Designing a nanobody against an LSM domain protein

Target, LSM domain protein (possibly one domain of a longer chain): MKLWTYVGKKVKIELTNGKIFTGRAAGFDDEMDNESGEDSIHLDSGKLLYDFDESQIKSIEVLD
Starting binder, a nanobody: QVQLVESGGGLVQAGGSLRLSCAASGRTGSIKYMGWFRQAQGKEREFVATIVLRYGNTYYTNSVKGRFTISRDDATNTVYLQMNSLKPEDTAIYYCAAHRLSGGYTVLTPSNVDYWGQGTQVTVSS

Every structure and every binding effect described here was computed, not measured. Residues are numbered sequentially along each chain as shown.

The first mutant carried two mutations in the binder, S30Y in the first binding loop (CDR1) and L108Q in the third (CDR3). The starting design could not be placed reliably on the target, so what S30 and L108 touched is unknown. The mutant ranked better and became the working design. In its model, Y30 lay against D33, N34 and E35 in a target loop, while Q108 rested on L48 and its side chain hydrogen-bonded to the backbone of L49. Tyrosine offers a broad surface and glutamine a polar group that can reach the backbone, which may be why they suited these places, though the two effects cannot be separated.

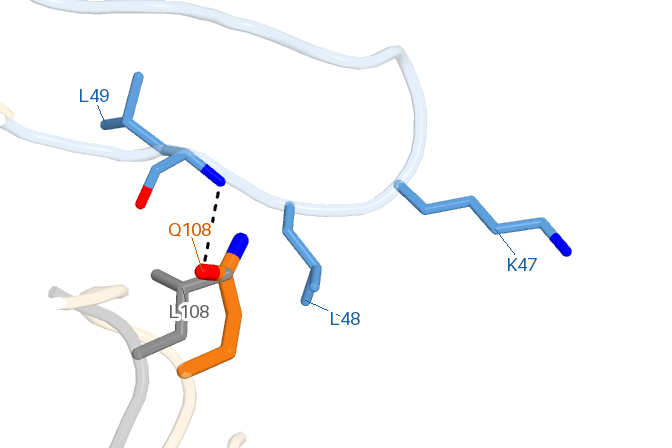
Close-up of L108Q near target residues K47, L48 and L49, with the old side chain in gray, the new one in orange and the target in blue. These views use one predicted model apiece and draw its polar contacts as dashes; the text goes by what most predictions agree on, which may be fewer bonds.

The next mutant had Y30H. In the working design, Y30 of the binder covered target residues D33, N34 and E35. The predicted effect was negative, and the working design stayed as it was. H30 hydrogen-bonded to the backbone of D33 but lost the broad contact with the loop. Elsewhere, binder Y33 came to rest on H42, and N57 hydrogen-bonded to the backbone of A26. The smaller histidine ring probably covered the loop less well, and the new contacts did not make up for it.

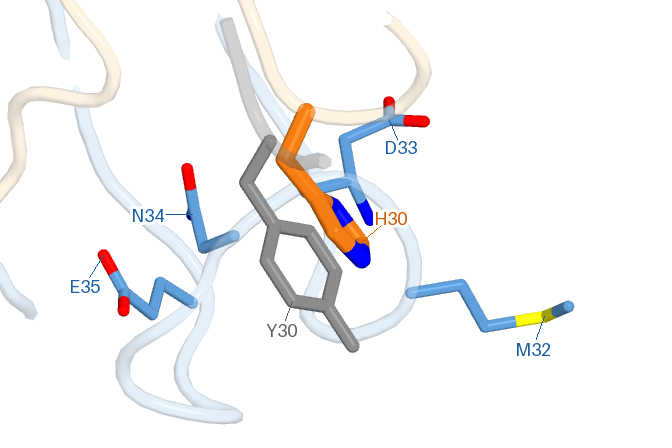
Close-up of Y30H near target residues M32, D33, N34 and E35.

Q108E followed, in CDR3. Q108 had touched L48 and hydrogen-bonded through its side chain to the backbone of L49. This mutant was predicted to bind more weakly and was not kept. E108 still touched L48, but the hydrogen bond to L49 was gone, as was a backbone-to-backbone hydrogen bond between binder Y105 and target D51. Glutamate is close to glutamine in size but carries a negative charge, so the charge is the likely cause.

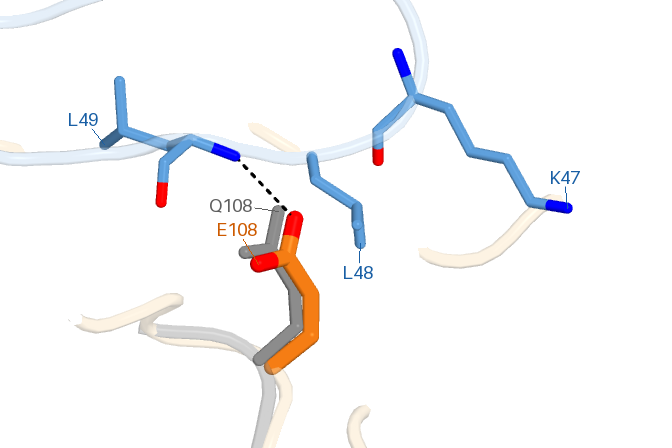
Close-up of Q108E near target residues K47, L48 and L49.

Three CDR3 mutations then came together: G103T, T106I and T109D. G103 had made backbone hydrogen bonds to D51 and Q56, T106 had touched Y50 and hydrogen-bonded to the backbone of L49, and T109 had no steady contact. Predicted binding was improved, and this mutant became the working design. T103 lost its contacts and D109 gained none, while I106 now lay against L48 and Y50. Y105 also gained contact with F21 and Y50, and S102 lost a hydrogen bond to D53. Greasy isoleucine beside L48 and Y50 is a plausible contributor, but the three mutations were not tested apart.

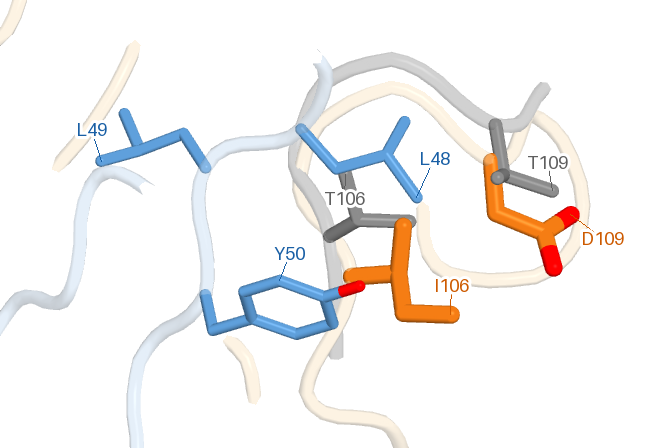
Close-up of T106I and T109D near target residues L48, L49 and Y50.

R54I changed a residue in the second binding loop (CDR2). R54 had formed a salt bridge with D33 of the target. The mutation was predicted to be highly damaging, and the working design was retained. I54 still touched D33, but without any charge to pair with it. Losing the positive partner of an acidic residue is the likely reason.

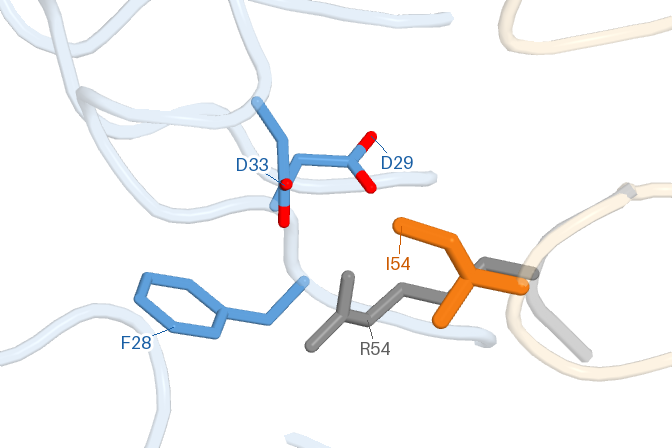
Close-up of R54I near target residues F28, D29 and D33.

The following mutant combined Y30F and Y55F, each removing only a hydroxyl group. Y30 had covered D33, N34 and E35; Y55, in CDR2, had touched G27, F28 and H42 and hydrogen-bonded through its side chain to the backbone of F28. The mutant ranked worse and was set aside. Both phenylalanines kept their ring contacts, and R54 gained contact with F28 and a salt bridge with D30, but the hydrogen bond from position 55 was lost. That loss may explain the result, although the mutant does not show how much each change contributed.

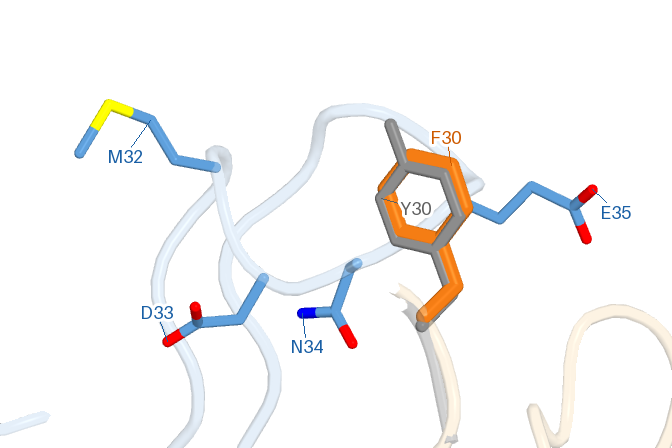
Close-up of Y30F near target residues M32, D33, N34 and E35.

Y55S and Y105V were tried together. Y55 had the contacts just described. Y105, in CDR3, sat among L15, F21, Y50 and F52 on the target's strands, and its backbone hydrogen-bonded with that of D51. The predicted effect was strongly negative, so nothing was carried forward. The mutant could not be placed reliably, which leaves no new contacts to read. Both replacements are much smaller than tyrosine and lack its ring, so lost contact area is a reasonable guess.

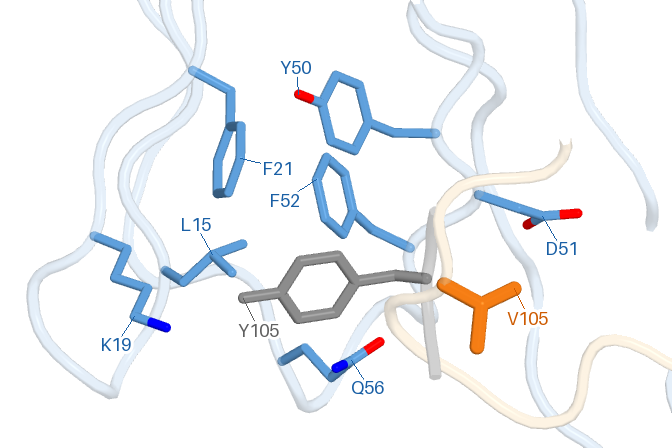
Close-up of Y105V near target residues L15, K19, F21, Y50, D51, F52 and Q56.

Another pair was Y30R with Q108E. Y30 covered D33, N34 and E35, while Q108 now touched both L48 and L49 and kept its hydrogen bond to the backbone of L49. Predicted binding was greatly reduced, and the working design did not change. No dependable placement emerged. An arginine near acidic D33 and E35 might look attractive on charge alone, so the result is not simply explained; Q108E had already ranked worse by itself in an earlier background.

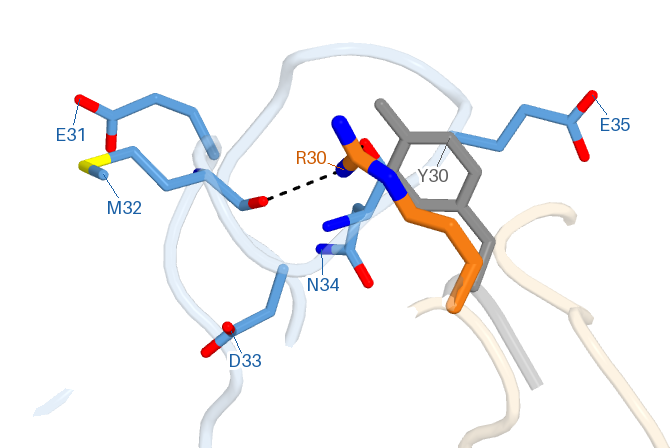
Close-up of Y30R near target residues E31, M32, D33, N34 and E35.

Three mutations came next: Y59E in CDR2, with R100E and L101S in CDR3. Y59 had touched D44 and L49, R100 had contacted E35 and formed a salt bridge with it, and L101 had rested on D51. The mutant ranked far worse and was dropped. E59 kept contact with L49 but sat close to D44, E100 sat close to E35, and S101 made only a slight contact with E35. Y33 exchanged L49 for H42, R54 gained a salt bridge with D29, and Y105 gained a hydrogen bond to K19. Placing two negative charges beside acidic target residues probably outweighed these gains.

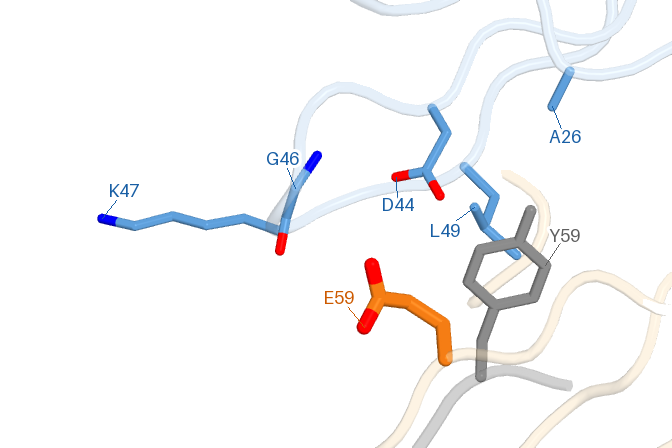
Close-up of Y59E near target residues A26, D44, G46, K47 and L49.

Y55W, S102Y and Y105R were then combined. Y55 touched G27, F28 and H42 and bonded to the backbone of F28; S102 only grazed E35; Y105 filled the area around L15, F21, Y50 and F52, with its backbone bonded to that of D51. The combination was predicted to be severely damaging, and the working design stood. With no reliable placement, the cause cannot be assigned, though a charged arginine in the greasy surroundings of Y105 is one suspect.

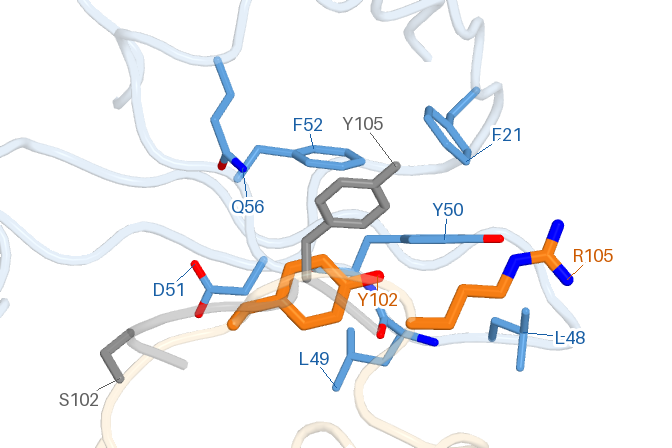
Close-up of Y105R and S102Y, laid onto the earlier design's pose, near target residues F21, L48, L49, Y50, D51, F52 and Q56.

The next mutant joined Y59F to Y105D. Y59 had rested on D44 and L49, and Y105 on L15, F21, Y50 and F52, with its backbone bond to D51. It was predicted to bind far more weakly and was not adopted. Again the model gave no dependable contacts. Aspartate is small and charged, a poor match for a mostly greasy site, but the share due to Y59F is unknown.

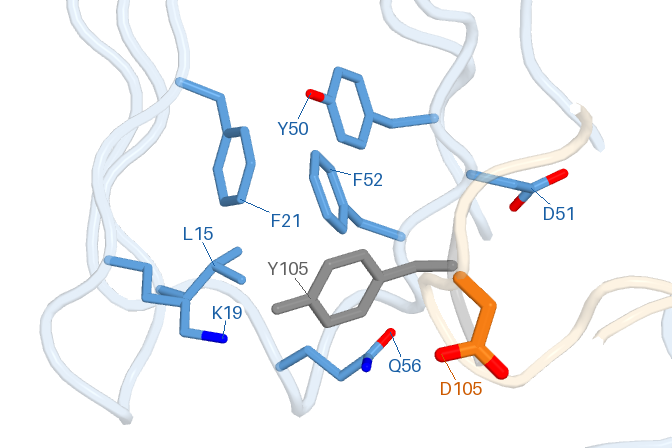
Close-up of Y105D near target residues L15, K19, F21, Y50, D51, F52 and Q56.

H99Q changed a CDR3 residue that had no steady contact with the target. The predicted effect was positive, and the mutant became the working design. Q99 did not make a steady contact either. The contacts therefore do not explain the gain.

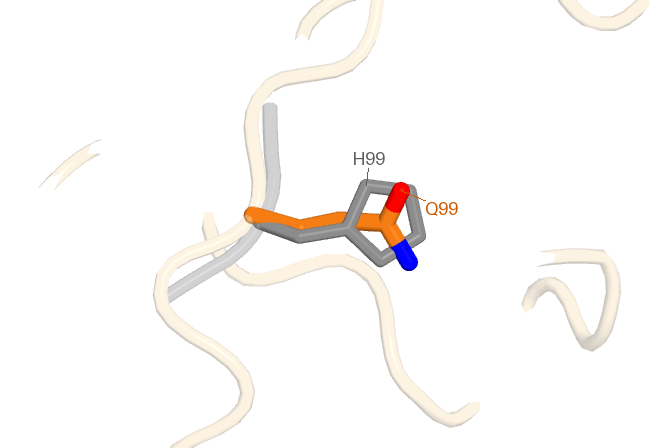
Close-up of H99Q, where no target residue is close enough to be drawn.

Y55R and R100S came as a pair. Y55 touched G27, F28 and H42 and hydrogen-bonded to the backbone of F28, while R100 touched E35 and formed a salt bridge with it. The pair ranked worse, leaving the working design in place. R55 kept the hydrogen bond to F28 but touched only G27 with the rest of its side chain, and S100 made just a slight contact with E35. A lost ring and a lost charge pair may both have mattered.

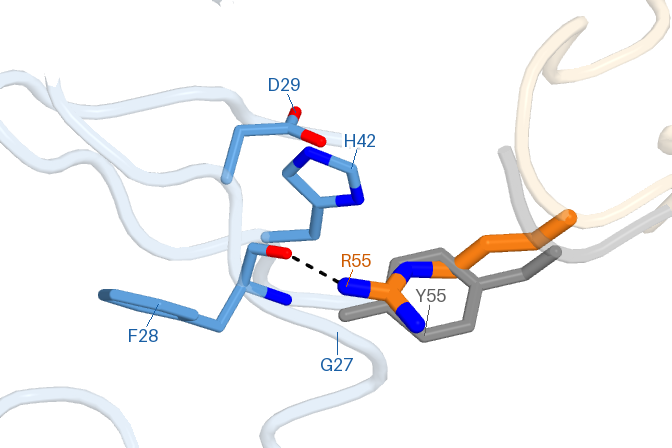
Close-up of Y55R near target residues G27, F28, D29 and H42.

Y105R was now tested alone. Y105 lay against L15, F21, Y50 and F52, and its backbone hydrogen-bonded with that of D51. By itself the mutation was predicted to be highly damaging, and it was rejected. R105 kept the backbone bond but lost all the side-chain contacts. G104 gained a backbone bond with D51, and the side chain of Q108 bonded to the backbone of K47, without rescuing the design. A charged, non-aromatic side chain is likely a poor substitute among these greasy and aromatic residues.

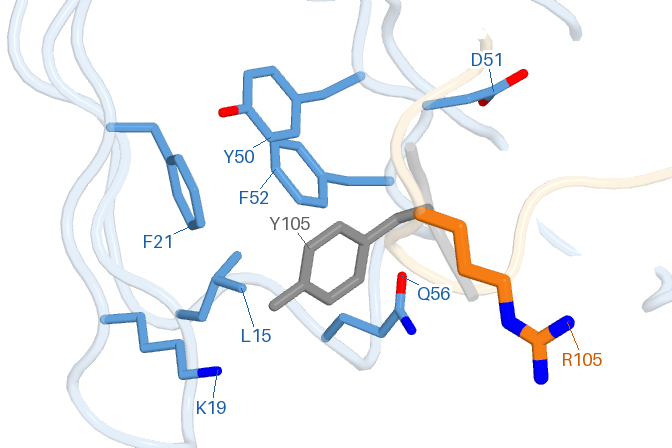
Close-up of Y105R near target residues L15, K19, F21, Y50, D51, F52 and Q56.

L101M, also in CDR3, replaced a residue resting on D51. The mutant was predicted to bind more tightly and became the working design. M101 touched D51 just as leucine had. Elsewhere, K32 of CDR1 came to touch N34, and S102 hydrogen-bonded to E35. These added contacts may account for the gain, since the contact at position 101 itself hardly changed.

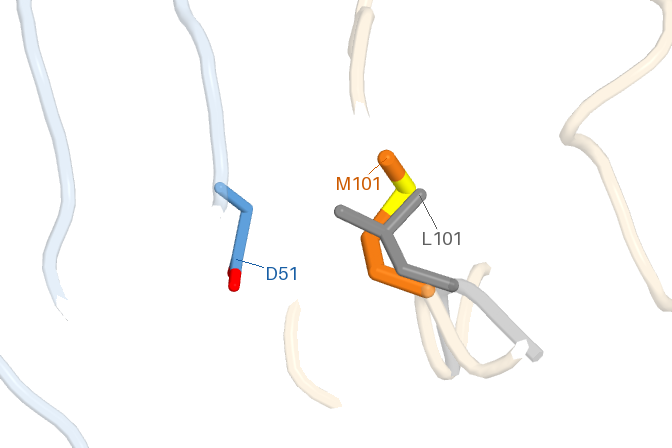
Close-up of L101M near target residue D51.

V107L altered a CDR3 residue whose backbone hydrogen-bonded with that of L49 and whose side chain touched the same residue. Predicted binding was greatly reduced, so V107 was kept. The model no longer gave a reliable placement. Leucine is just as greasy as valine but larger, so size is the likelier problem.

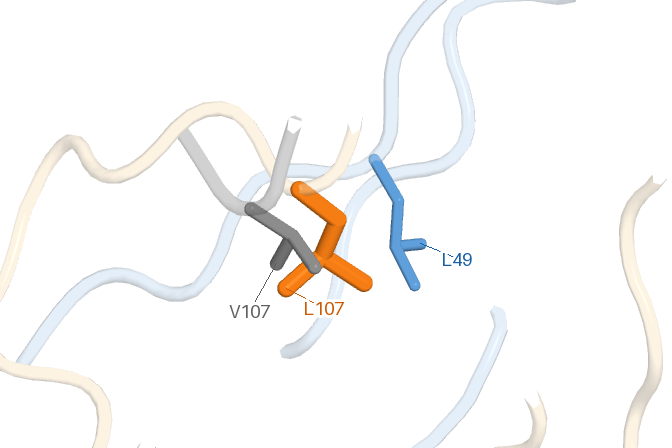
Close-up of V107L near target residue L49.

Y59I, M101K and Y105W were introduced together. Y59 had touched D44 and L49, M101 had touched D51, and Y105 had lain against L15, F21, Y50 and F52 with its backbone bonded to D51. The mutant ranked far worse, and the working design was unchanged. I59 only skimmed D44, K47 and L49. K101 gained a salt bridge with D53, a hydrogen bond to the backbone of D51 and contact with D51, F52 and D53, while W105 kept its backbone bond but lost Y50. The K32 contact with N34 and the S102 bond to E35 also disappeared. The new charge pair evidently did not offset the losses, but no single mutation can be blamed.

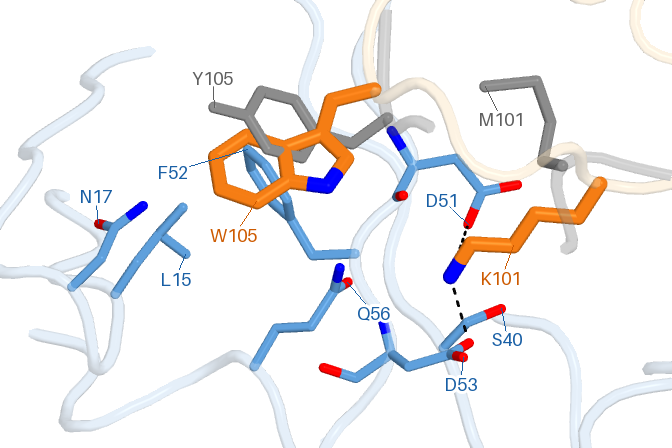
Close-up of Y105W and M101K near target residues L15, N17, S40, D51, F52, D53 and Q56.

N57A and Y59W were both in CDR2. The side chain of N57 had hydrogen-bonded to the backbone of A26, and Y59 had touched D44 and L49. The predicted effect was strongly negative, and neither mutation was kept. A57 made no steady contact, whereas W59 gained a hydrogen bond to D44 and touched D44, G46, K47 and L49. The lost bond to A26 is the only visible deficit, so it is a candidate cause, but the larger tryptophan cannot be cleared.

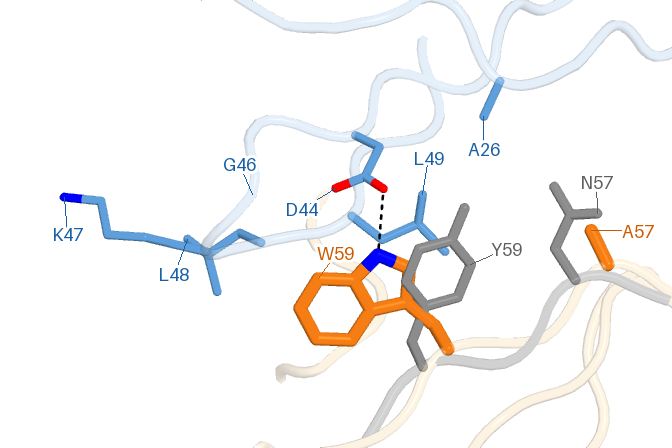
Close-up of Y59W and N57A near target residues A26, D44, G46, K47, L48 and L49.

Y55L was paired with V107L. Y55 had touched G27, F28 and H42 and bonded to the backbone of F28; V107 had its contact and backbone bond with L49. The pair ranked far worse, and the working design remained. No dependable placement was found. V107L had already been as damaging alone, so this mutant says little about Y55L.

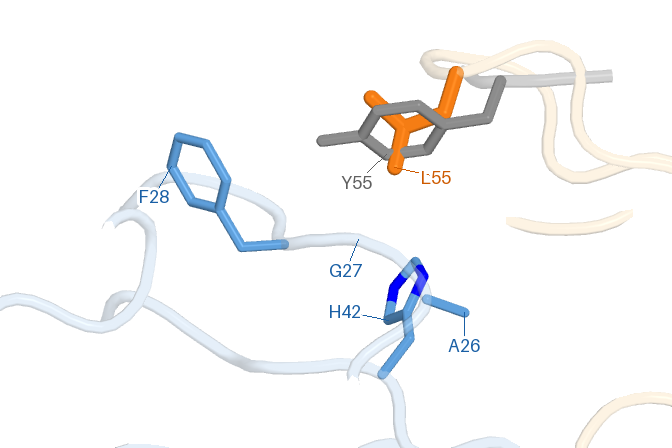
Close-up of Y55L near target residues A26, G27, F28 and H42.

The best design overall was therefore the one that L101M completed. It differs from the start by S30Y, H99Q, L101M, G103T, T106I, L108Q and T109D, is predicted to bind far more tightly than the start, and has a confidently modelled interface.

Final binder: QVQLVESGGGLVQAGGSLRLSCAASGRTGYIKYMGWFRQAQGKEREFVATIVLRYGNTYYTNSVKGRFTISRDDATNTVYLQMNSLKPEDTAIYYCAAQRMSTGYIVQDPSNVDYWGQGTQVTVSS

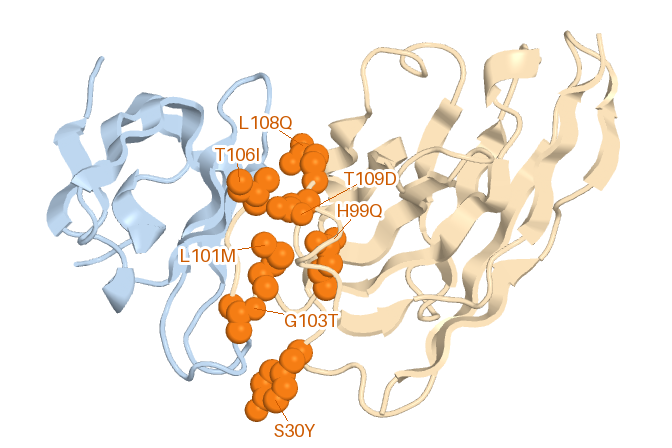
The whole final complex, with the target in pale blue, the binder in pale orange and the side chains that differ from the start as orange spheres.

What does this target want from a binder? The predictions favor aromatic contact with its greasy strand surface, positive charge beside its acidic residues, and close backbone pairing. The clearest evidence comes from mutations tested alone. Position 105 should keep tyrosine among L15, F21, Y50 and F52, since arginine was highly damaging there; valine, aspartate and tryptophan also failed, but in company. Position 54 wants a positive charge to pair with D33. Position 107 wants a compact, greasy valine against L49, not leucine. Position 108 favors neutral glutamine over glutamate, and position 30 favors tyrosine over histidine beside D33, N34 and E35. Methionine is preferred to leucine at position 101.

Other lessons are less certain because the mutations came together. Tyrosine at 55, with both its ring and its hydrogen bond to F28, looks worth keeping, as do tyrosine at 59, asparagine at 57 and arginine at 100, which pairs with E35. Isoleucine at 106 fits well beside L48 and Y50. Negative charge near D44 or E35 is best avoided. Yet adding positive charge is no sure remedy: arginine at 30 and lysine at 101 both appeared in mutants that ranked far worse. Finally, glutamine at 99 helped without touching the target, a reminder that contacts do not explain every prediction.